# Nanobody mutations against ubiquitin carboxyl-terminal hydrolase 7

Target, ubiquitin carboxyl-terminal hydrolase 7: MTVPFFDCSDLFHRVDVTFCDKTIPTDAGFTIELSLKMNYDQMAHAVAQRLNTDPYLLQFFKTTNYRDGPGAALRCTYEGTLRELLVPVKARQPKKIYYQQVDFSSTV

Starting nanobody (numbered sequentially along the chain): QVQLVETGGGLVQAGGSLRLSCVASGGTSSIGIMGWFRQAPGKERDFVAGISIRYGTTYYQDSVKGRFTISRDNAKNTVYLQMNSLKPEDTAVYYCKALMRDLGPTPKPYDVWGRGTLVTVSS

Every structure described here, and every gain, loss or lack of change, was computed rather than measured.

## The CDR3 and CDR2 loops

The first variant carried K97W, at the base of the binder's CDR3. The starting nanobody, which served as the working design, could not be placed reliably on the target, so K97 had no assignable partners. The variant underperformed in silico. Its placement was also uncertain, leaving it unclear whether the lost charge or the added bulk was responsible.

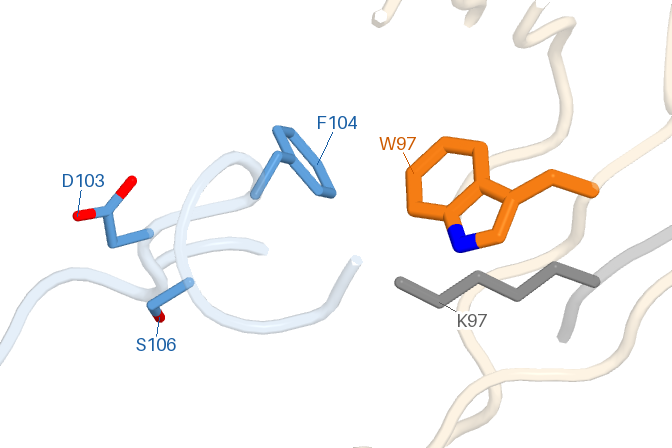
Binder mutation K97W is shown with target D103, F104 and S106, with the old side chain in gray, the new one in orange and target residues in blue. In every panel, a dashed line is a polar contact in that particular model; the text counts only contacts that most of the models share.

G104T added a small, branched side chain in the middle of CDR3, where the glycine had no established contacts. The calculation neither favored nor disfavored it, and the binding mode stayed unresolved. The working design kept its glycine.

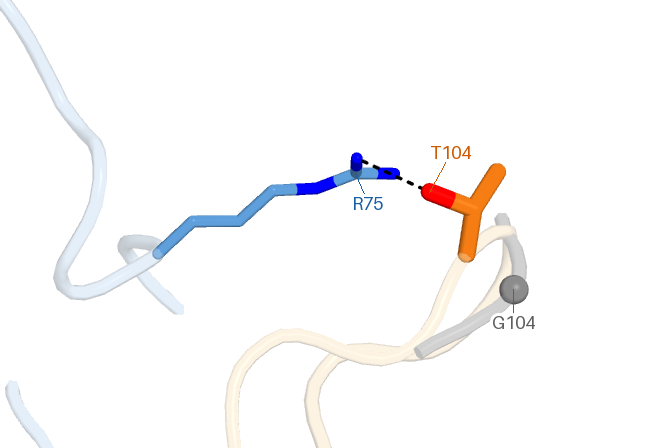
Binder mutation G104T is shown with target R75.

In CDR2, R54A cut a long, positively charged residue with no known partners back to a methyl group. This variant performed about as well as the working design in silico. A54 lay against target Y56, but that contact brought no evident advantage, and the mutation was not retained.

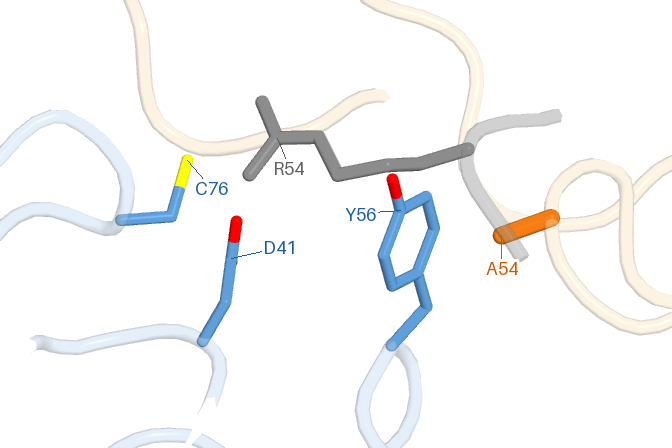
Binder mutation R54A is shown with target D41, Y56 and C76.

## CDR1 and the base of CDR3

G35A introduced a methyl group at the end of CDR1, at a glycine whose position relative to the target was undetermined. By the model, the variant was less likely to bind. No dependable complex emerged. The site may have little room for a side chain, although no contact supported that inference.

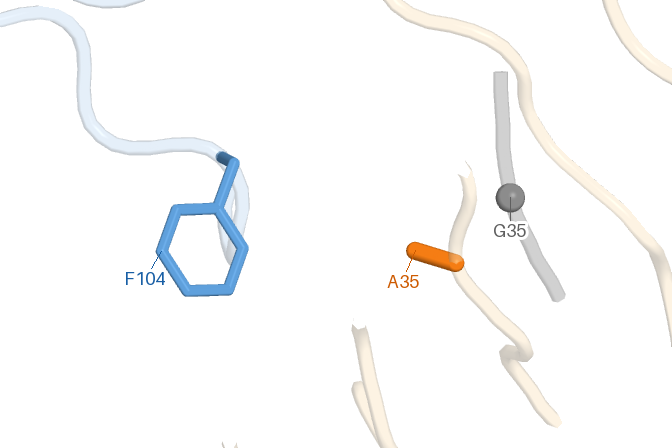
Binder mutation G35A is shown with target F104.

L99N exchanged a hydrophobic CDR3 residue, as yet without defined partners, for a polar amide of similar size. The calculation disfavored the exchange. N99 could not be located on the target either, but the result suggested that a nonpolar side chain was useful here.

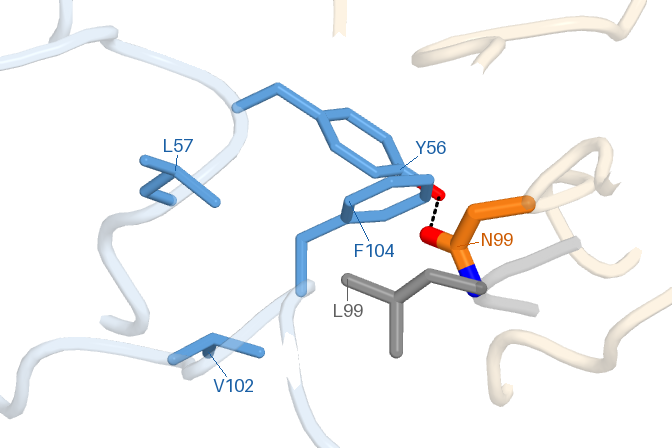
Binder mutation L99N is shown with target Y56, L57, V102 and F104.

K97L replaced the lysine at the base of CDR3, whose contacts were still unknown, with an uncharged aliphatic residue. The variant underperformed the working design in silico and gave no trustworthy binding mode. Because leucine is much smaller than tryptophan, bulk alone seemed unlikely to explain both results. Loss of the lysine's amine was a plausible common cause.

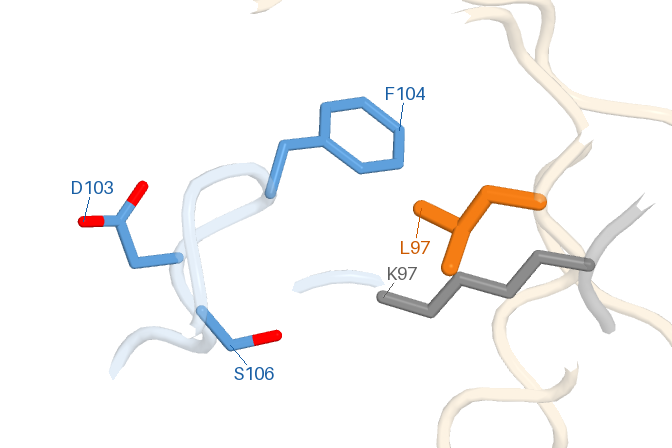
Binder mutation K97L is shown with target D103, F104 and S106.

G32Y placed an aromatic ring in CDR1, where no target contact could be attributed to the glycine. The model judged this variant less likely to bind. Its orientation on the target remained ambiguous, so contacts offered no explanation.

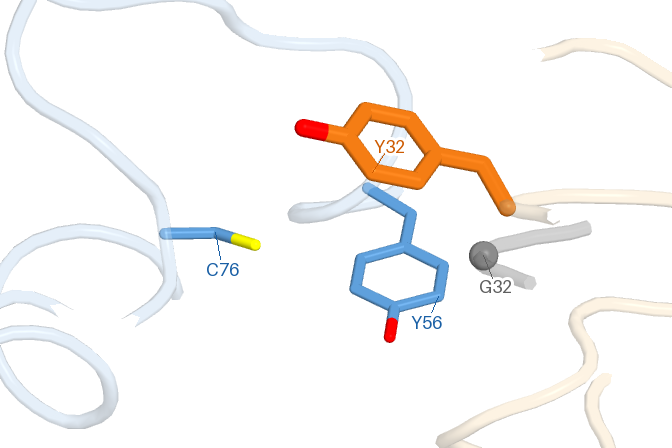
Binder mutation G32Y is shown with target Y56 and C76.

G32W put a still larger ring in place of the same unlocated glycine. It was disfavored by the calculation, again without a settled complex. Both results would fit a loop that needs either the space or the backbone freedom that glycine provides, and G32 was kept.

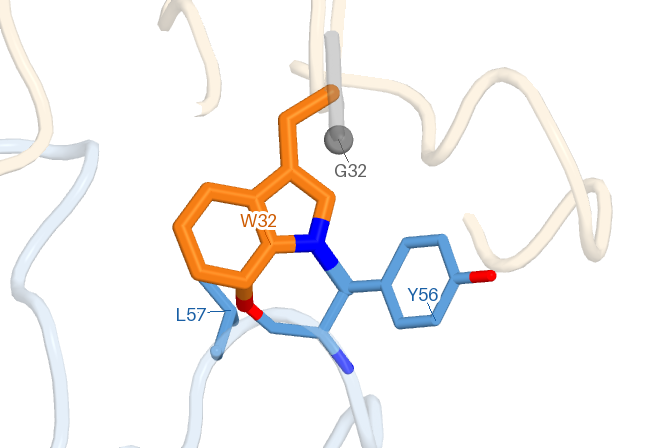
Binder mutation G32W is shown with target Y56 and L57.

## The flanks of CDR2 and the CDR3 loop

Y59R substituted a positively charged side chain for a tyrosine at the end of CDR2 that had no identifiable partners. By the model, binding was about as likely as before. R59 only grazed target L57, consistent with a peripheral position, and the mutation was not carried forward.

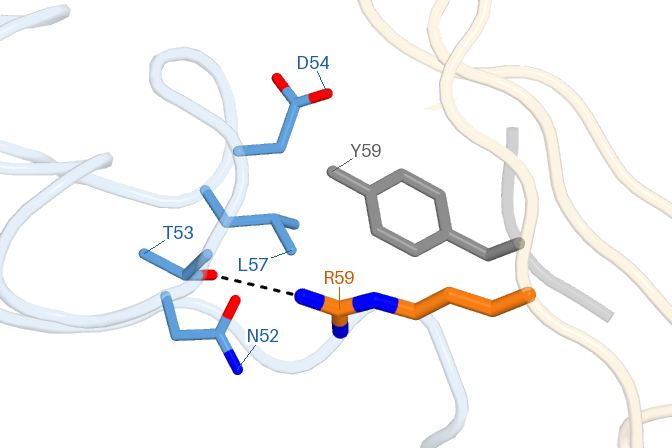
Binder mutation Y59R is shown with target N52, T53, D54 and L57.

P107F exchanged a CDR3 proline, whose contacts were likewise undefined, for phenylalanine. The calculation showed no clear preference between them. The complex remained poorly determined, and the proline stayed in the working design.

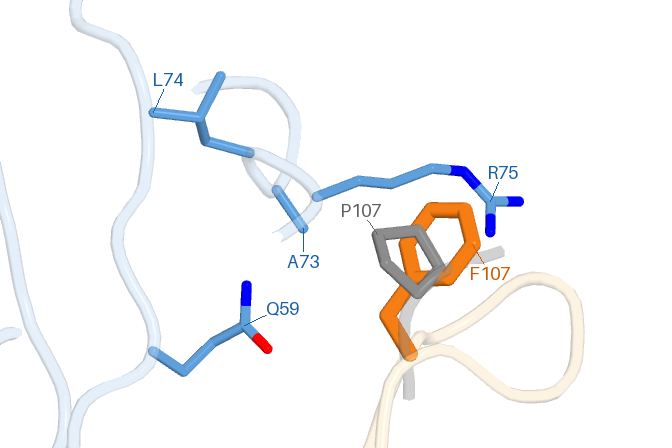
Binder mutation P107F is shown with target Q59, A73, L74 and R75.

K97E reversed the charge at the base of CDR3, where the lysine still lacked a reliable position on the target. The variant underperformed in silico. No contacts could be assigned to E97, but the result was consistent with a need for the lysine's positive, hydrogen-bond-donating tip.

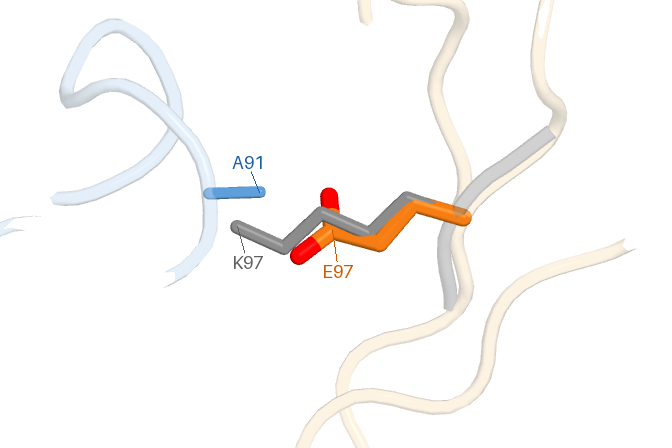
Binder mutation K97E is shown with target A91, with the old binder laid onto the new pose.

G50R introduced a long, basic side chain at the start of CDR2, replacing a glycine with no assignable contacts. This variant outperformed the starting nanobody in silico and became the working design. The complex now had a defined arrangement, with R50 resting against target F104. Arginine can lay its aliphatic stem and flat guanidinium group against an aromatic ring, and it probably supplied a surface that glycine could not.

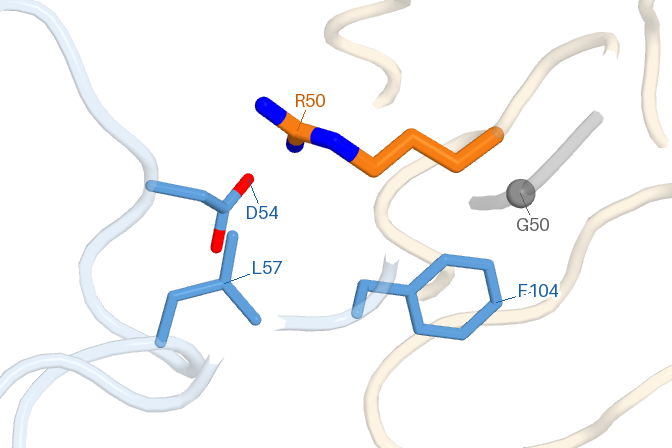
Binder mutation G50R is shown with target D54, L57 and F104.

K97Y was made on the G50R background. Here binder K97 formed hydrogen bonds to the backbone of target F104 and S106 and also lay against F104. The calculation strongly disfavored the tyrosine. The variant lost its defined placement, and the working design was unchanged.

These contacts suggested a reason for all the results at this position. Lysine has a flexible stem that can run alongside a ring and an amine that can donate hydrogen bonds to several backbone carbonyls. Tryptophan, leucine, glutamate and tyrosine cannot reproduce that combination.

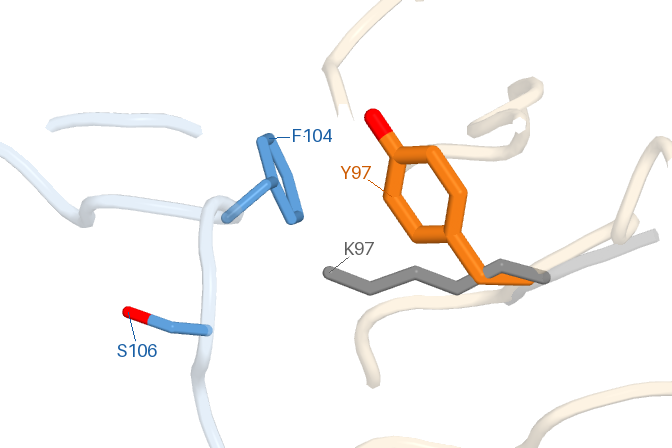
Binder mutation K97Y is shown with target F104 and S106.

## The center of CDR2 and the middle of CDR3

S52N lengthened a polar CDR2 residue that was hydrogen-bonded to target D54. By the model, the variant was far more likely to bind, and it became the working design. Binder N52 kept the hydrogen bond and added close contact with target D54 and Y56.

Other contacts shifted as well. Binder R50 gained a salt bridge with target D54, and binder R101 traded a hydrogen bond to the backbone of target Y56 for one to its side chain. Binder P109 lost contact with target V102. The large gain probably reflected a better fit around the target's aspartate, which now had both an amide and a positive charge as partners.

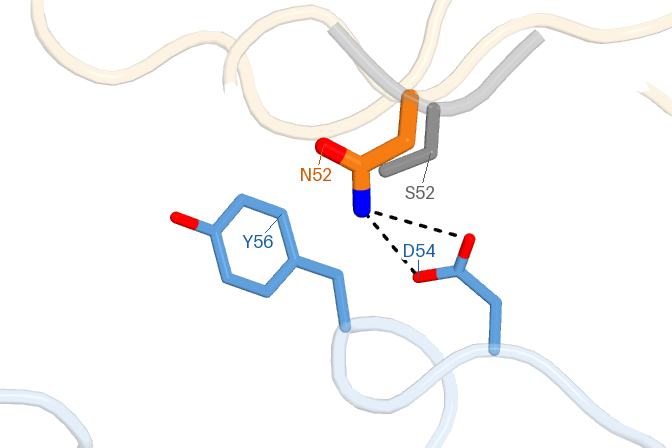
Binder mutation S52N is shown with target D54 and Y56.

P107Y altered the CDR3 proline, which in this working design lay against target A73 and R75. The variant performed about equally in silico and was not adopted. Y107 instead contacted target Q59 and formed a backbone-mediated hydrogen bond with it. One set of contacts appeared to substitute for another, in keeping with the neutral result for phenylalanine.

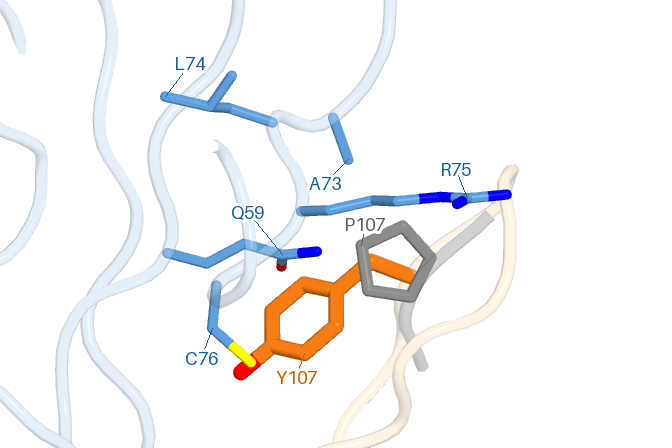
Binder mutation P107Y is shown with target Q59, A73, L74, R75 and C76.

T57Y replaced a CDR2 threonine that was hydrogen-bonded to target D54. The calculation favored the tyrosine, and it was retained. Y57 gave up that bond, formed one to target H45 in a helix, and rested against target H45 and P55. Elsewhere, the backbone hydrogen bond between binder G104 and target R75 disappeared. The ring's longer reach and broader surface probably outweighed these losses, particularly as binder R50 and N52 still engaged target D54.

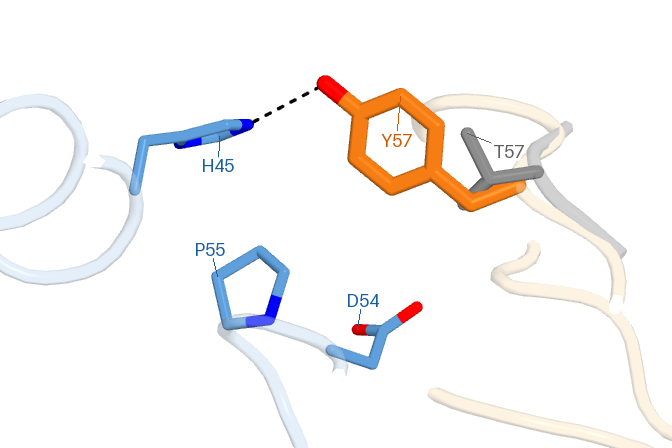
Binder mutation T57Y is shown with target H45, D54 and P55.

## The interface as a whole

The best design combined G50R, S52N and T57Y, all in CDR2. It far outperformed the starting nanobody in silico, and its interface was predicted with confidence.

Final nanobody: QVQLVETGGGLVQAGGSLRLSCVASGGTSSIGIMGWFRQAPGKERDFVARINIRYGYTYYQDSVKGRFTISRDNAKNTVYLQMNSLKPEDTAVYYCKALMRDLGPTPKPYDVWGRGTLVTVSS

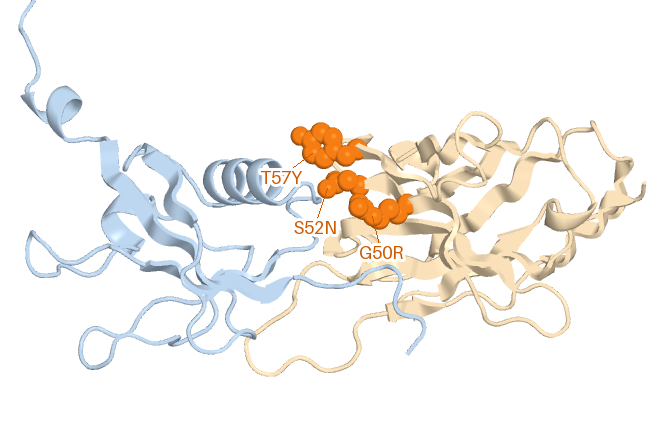
The final complex is shown with the target in pale blue, the binder in pale orange and the side chains that differ from the start as orange spheres.

The predictions favored a binder that covered target F104 and read the neighboring backbone. Binder I33, F37, F47, R50, K97 and L99 surrounded that ring, while K97 hydrogen-bonded to the backbone of target F104 and S106. Framework residues F37, R45 and W113 of the binder covered target T107.

Around target D54 and Y56, the calculations favored arginine at binder position 50 and asparagine at 52, pairing the aspartate with a positive charge and a hydrogen-bond donor. Tyrosine was preferred at 57, where it reached target H45 and P55. Binder R54 and Y55 made polar contacts with target D41 and, with R101, lay against target Y56. Removing the R54 side chain had been neutral in the starting design, however, so its importance was uncertain.

The predictions argued against replacing binder K97, making L99 polar, or enlarging G32 or G35, although the last three were examined only in the starting design. The substitutions tried at binder positions 59, 104 and 107 made little difference. Overall, the model favored nonpolar cover for target F104, a lysine for the adjacent backbone, and a CDR2 that complemented target D54 and extended to H45.